A minibinder against a DUF306 domain-containing protein

The site on this DUF306 domain-containing protein from Novosphingobium posed a mixed chemical problem. Nonpolar side chains lay beside acidic ones and a stretch of strand backbone, so a partner had to displace water from the former while keeping the polar groups satisfied.

Target sequence: MTARTSIRRSACIALLLATTSACASLDAREERQSALIGPTWRLAGIVEGDAQTTLTAQQSQELTLTFNVKGEAHFRLACNTGNARWTAQFMEGRIQITPIATTRKLCPDPEIANRVGRELPGDRRYRFSPDEKTMFIQSDTVTFRFVDSAA

Starting binder, 69 residues: DAELTRKMAKILMRIYEEARREGRTNFKEVAREKVEEVKKASGASLEEAKDFVENFIKISPNMNSYLSQ

Predicted complex (target, then binder):
Amino acid sequence: MTARTSIRRSACIALLLATTSACASLDAREERQSALIGPTWRLAGIVEGDAQTTLTAQQSQELTLTFNVKGEAHFRLACNTGNARWTAQFMEGRIQITPIATTRKLCPDPEIANRVGRELPGDRRYRFSPDEKTMFIQSDTVTFRFVDSAA
Amino acid sequence: DAELTRKMAKILMRIYEEARREGRTNFKEVAREKVEEVKKASGASLEEAKDFVENFIKISPNMNSYLSQ
Repeated sequence: MTARTSIRRSACIALLLATTSACASLDAREERQSALIGPTWRLAGIVEGDAQTTLTAQQSQELTLTFNVKGEAHFRLACNTGNARWTAQFMEGRIQITPIATTRKLCPDPEIANRVGRELPGDRRYRFSPDEKTMFIQSDTVTFRFVDSAA
Repeated sequence: DAELTRKMAKILMRIYEEARREGRTNFKEVAREKVEEVKKASGASLEEAKDFVENFIKISPNMNSYLSQ
């Protein structure tokens, strides 16, 4: 009788461990949420489902983002520049980015820049790596991985 | 000065976390109460700390504070 009860309790503990991992992620995000403002962020990768795109260093240096305290988001988008407005709920790890107003040069390799311009704006979740050198911004379908250009 | 801005943001986020733990919900009021702490801990001038605090309030609407009105 007691062995069967212990087995069922072990299964419940496994579920609690999964929820504990989610709680740990939220705690880490709260501690690091102030890192958003100041860095020049370079796009290093895009994750969509099982697909991963890793940018070359050359691509990454042409795809940048800053957030300033005046509510301005400034973008380098390949050979174009872009500007948007932003707000955040820092304790909740949510950010709102308006549509990006861009210059309209014909760039030689525009696909990643166009994807950023199309998919990043909106009401998004964001989080940081423990060292604050990596920022993740997540839409419903894609996760953008940014790295601090000073790192 | 990006380094000073990062420092003031970290200080004010720590202040917000403390205020949340104390049950405060009006974070605009909290931020304005703490301008001198932001100045002292960051090394900013008073005008820099005031300007930062007012800008930070504008970019950080708190949905919990809004909903509790």

Nothing was measured in a laboratory: structures and outcomes alike were computed. At the start, the binder's first and third helices covered target I37, V69, F90 and M91. Each variant was compared with the template, the best design up to that point.

1. Y16->A with E17->L yielded a tighter predicted binder, which became the template. Alanine gave up most of the tyrosine's contact with target M91, but leucine settled against target D27, E30, E31 and M91, where glutamate had only grazed the surface. Binder R6 and R21 gained salt bridges to target E132 and D27, respectively. Removing a negative charge beside an acidic helix plausibly helped, although neither mutation was tested alone.

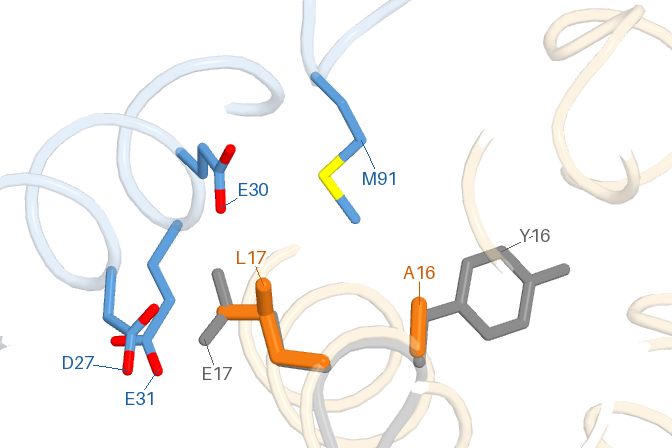
Y16->A and E17->L near target D27, E30, E31 and M91, with the old binder laid onto the new pose, old side chains gray, new ones orange and target residues blue. Each close-up shows one of several predicted models, with close polar atoms joined by dashes; a bond that most other predictions lack is treated as absent in the text.

2. The modelled grip of the I59->W variant loosened sharply. Isoleucine had nestled among target V69, W86 and F90 while its backbone hydrogen-bonded to that of target A88. The variant could not be placed reliably on the target, perhaps because an indole was too large for this space.

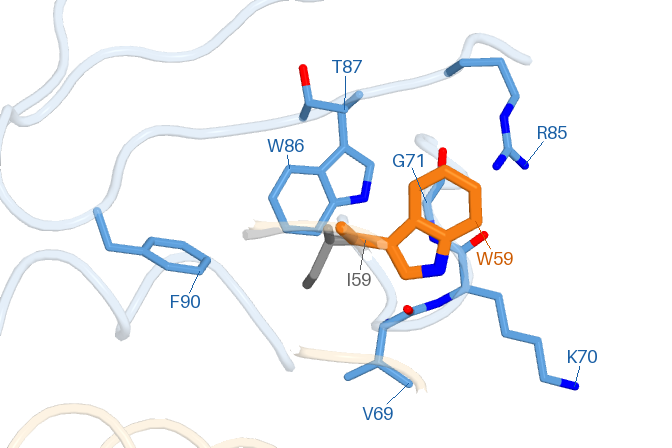
I59->W with target V69, K70, W86, T87 and F90.

3. The variant carrying M63->K and Q69->E was predicted to bind less strongly than the template. Methionine had rested on target M91, whereas lysine only brushed target Q89. The binder shifted, and its R6 lost the salt bridge to target E132. Binder position 69 made no lasting contact in either form, so losing the methionine was the likelier, though unproven, cause.

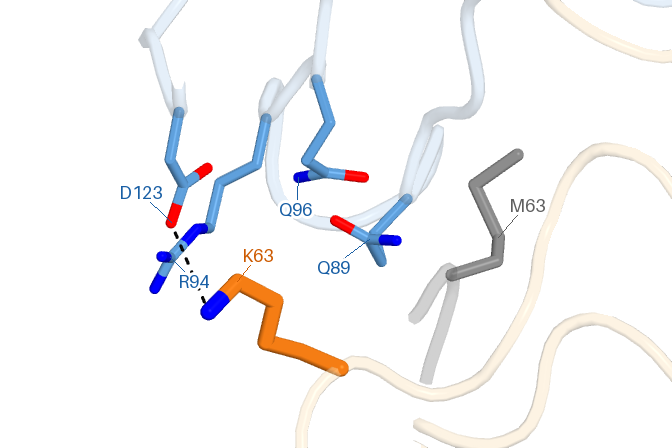
M63->K near target Q89, R94, Q96 and D123, with the old binder laid onto the new pose.

4. The computed affinity of the L12->M variant came out ahead, and the mutation was kept. Neither side chain touched the target consistently. Binder R14 gained contact with target E31, but the contacts did not explain how methionine helped.

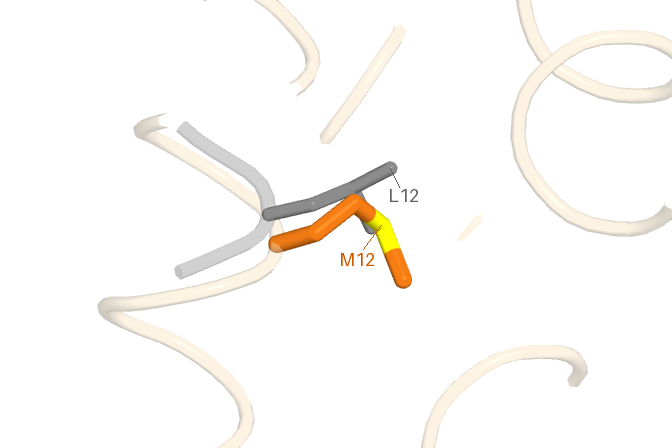
L12->M, with no target residue near enough to draw.

5. R6->Q left predicted binding where it was, and the template stood. Glutamine kept the contact with target P39 but lost the salt bridges to target E132 and D148. Relief from the nearby positive charge of target K133 may have offset that loss.

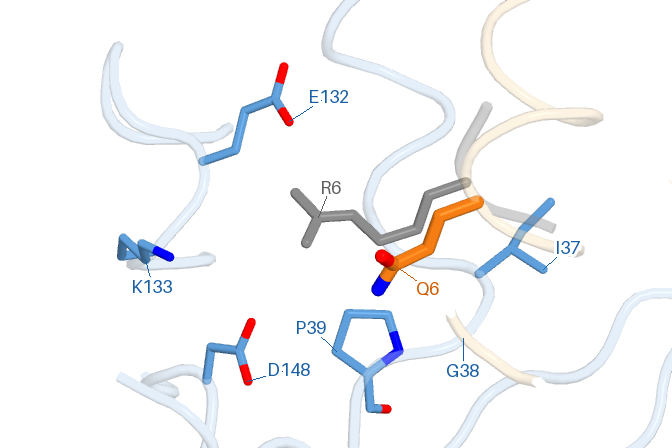
R6->Q with target P39, E132, K133 and D148.

6. With A2->Y and Y66->H, expected affinity was maintained, and neither was kept. The new tyrosine reached beyond target G38 to P39 and hydrogen-bonded to target D148. Histidine lay against target E92, giving up the old tyrosine's hydrogen bond to target E30 and its contact with M91. The gains and losses may have cancelled.

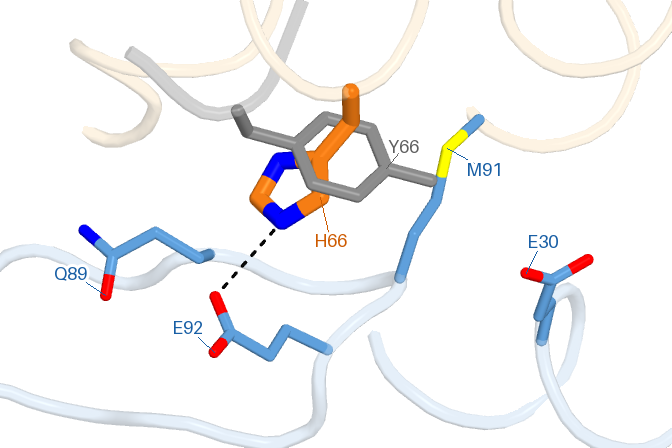
Y66->H with target E30, Q89, M91 and E92.

7. K58->M yielded a binder predicted to equal the template, and was set aside. Both side chains merely skimmed target T87, suggesting that the interface made little use of a charge here.

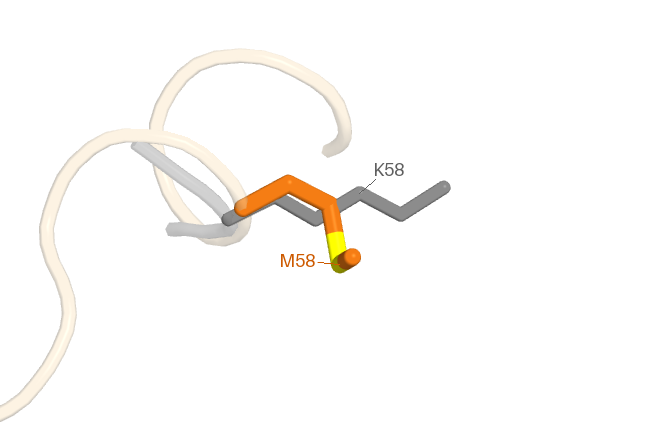
K58->M, with no target residue within drawing range.

8. The computed grip of the N55->I variant loosened greatly. Asparagine had lain against target V69 and K70, while isoleucine kept only V69. Binder R14 and R21 also lost their contacts with the target's acidic helix. A branched, nonpolar side chain may have fitted this target loop poorly.

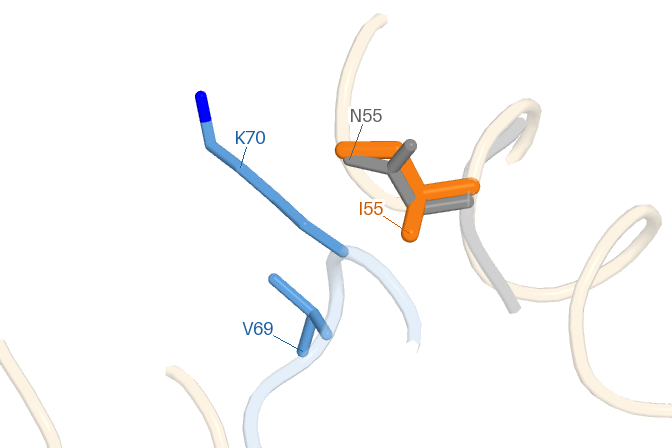
N55->I with target V69 and K70.

9. The K10->Q variant was predicted to bind about as strongly as the template, which kept its lysine. A salt bridge to target E132 gave way to glancing contacts with target S34 and E132. The bridge apparently added little, perhaps because binder R6 paired with the same glutamate.

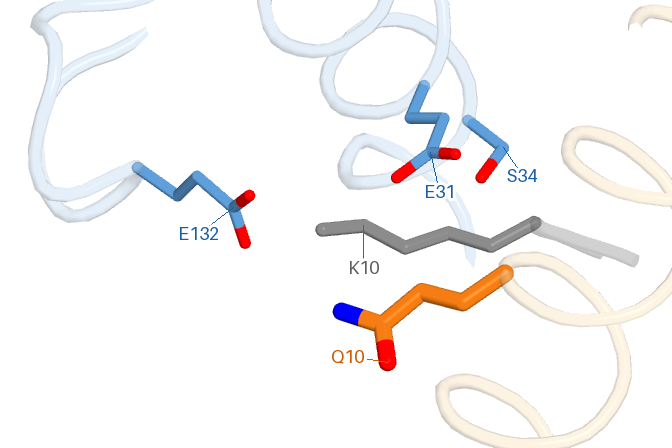
K10->Q with target E31, S34 and E132.

10. The modelled affinity of the N55->F variant came out far behind. The ring kept target V69 and reached I37 and W86, but left K70. Binder F52 lost target V69, and binder R6 and M13 also shed contacts. Both replacements for N55 had added nonpolar bulk and abandoned target K70, suggesting that a compact polar residue suited this position.

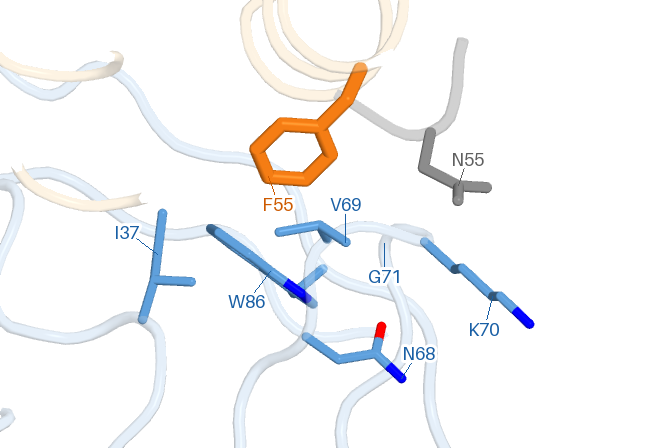
N55->F with target I37, V69, K70 and W86.

11. S60->M shifted predicted binding very unfavorably. Both residues lay against target F90, and binder F56 even gained target V69, so the contacts left the result unexplained. The binder's loop may have needed a small residue to hold its shape.

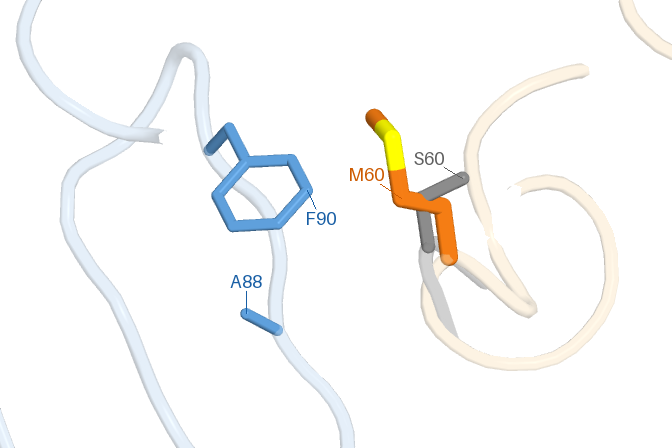
S60->M with target A88 and F90.

12. With A9->S, computed affinity held steady, and alanine stayed. Light contact with target S34 and I37 became a backbone hydrogen bond to S34, while binder R6 slipped off target P39. A new hydrogen bond often does little more than replace one to water, as may have happened here.

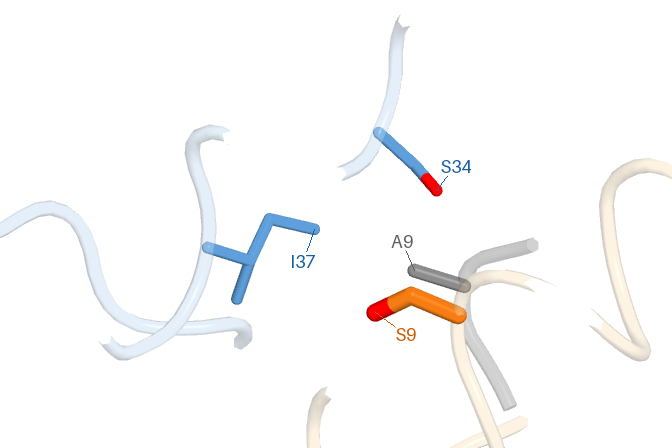
A9->S with target S34 and I37.

13. T5->V yielded a binder modelled as equivalent to the template, and was not adopted. The two similarly shaped side chains both rested on target I37, so the hydroxyl seemed to matter little.

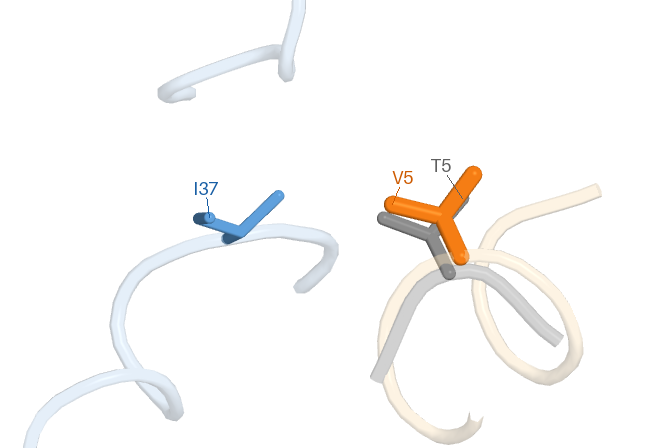
T5->V with target I37.

14. The predicted grip of the P61->K variant tightened, and it became the template. Proline had touched only target T87. Lysine lay along target T87, A88 and Q89 and formed a main-chain hydrogen bond with A88. Binder A9, F56 and N62 gained contacts with target S34, V69 and Q89, respectively. Because proline lacks an amide hydrogen, the benefit may have come more from restoring that donor than from adding charge.

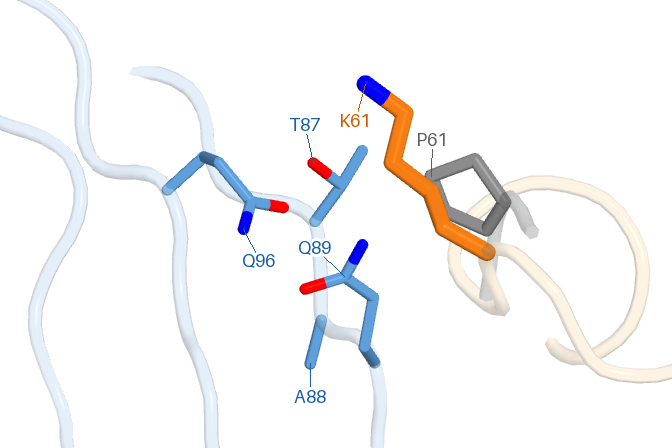
P61->K with target T87, A88, Q89 and Q96.

15. The S68->K variant was expected to bind about as well as the template, and was dropped. Serine had no stable partner and lysine only grazed target R4, consistent with a position outside the main interface.

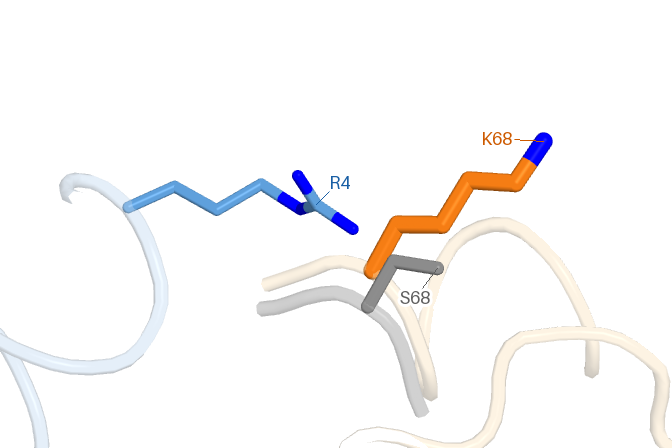
S68->K with target R4.

16. The computed affinity of the variant with S60->I and M63->Y came out far behind. Isoleucine still met target F90, but tyrosine lost the methionine's hold on target M91. Binder I59 parted from target F90, and binder Y66 lost its hydrogen bond to target E30. Either mutation could have been responsible, since earlier variants altered at each position had also fared poorly.

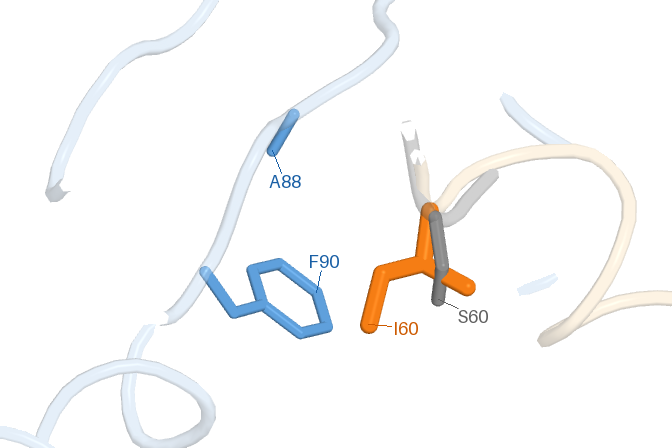
S60->I with target A88 and F90.

The best design was variant 14, carrying Y16->A, E17->L, L12->M and P61->K. It was predicted to bind far better than the start, with a confidently modelled interface.

Final sequence: DAELTRKMAKIMMRIALEARREGRTNFKEVAREKVEEVKKASGASLEEAKDFVENFIKISKNMNSYLSQ

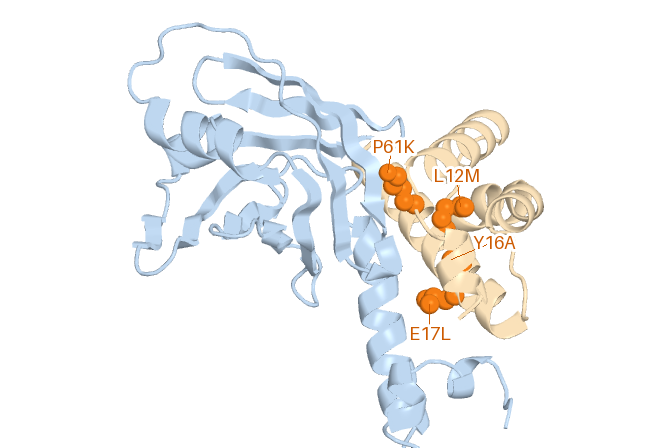
The final complex, with the target pale blue, the binder pale orange and side chains that differ from the start as orange spheres.

Overall, the predictions favored a nonpolar core of binder M13, F52, F56 and I59 over target I37, V69, W86 and F90, although only I59 was varied. They also favored main-chain hydrogen bonds from binder positions 59 and 61 to target A88, with lysine preferred to proline at 61. Leucine at binder 17, paired with alanine at 16, suited the target's acidic helix, where binder R14 and R21 supplied opposite charges. Binder M63 and Y66 covered target M91, and methionine was preferred at binder 12 for no evident reason.

The predictions argued against tryptophan at binder 59, larger nonpolar residues in place of N55 or S60 and, less certainly, replacing M63. The salt bridges of either binder R6 or K10 could be spared, suggesting that close fit at the center mattered more than these charges at the rim.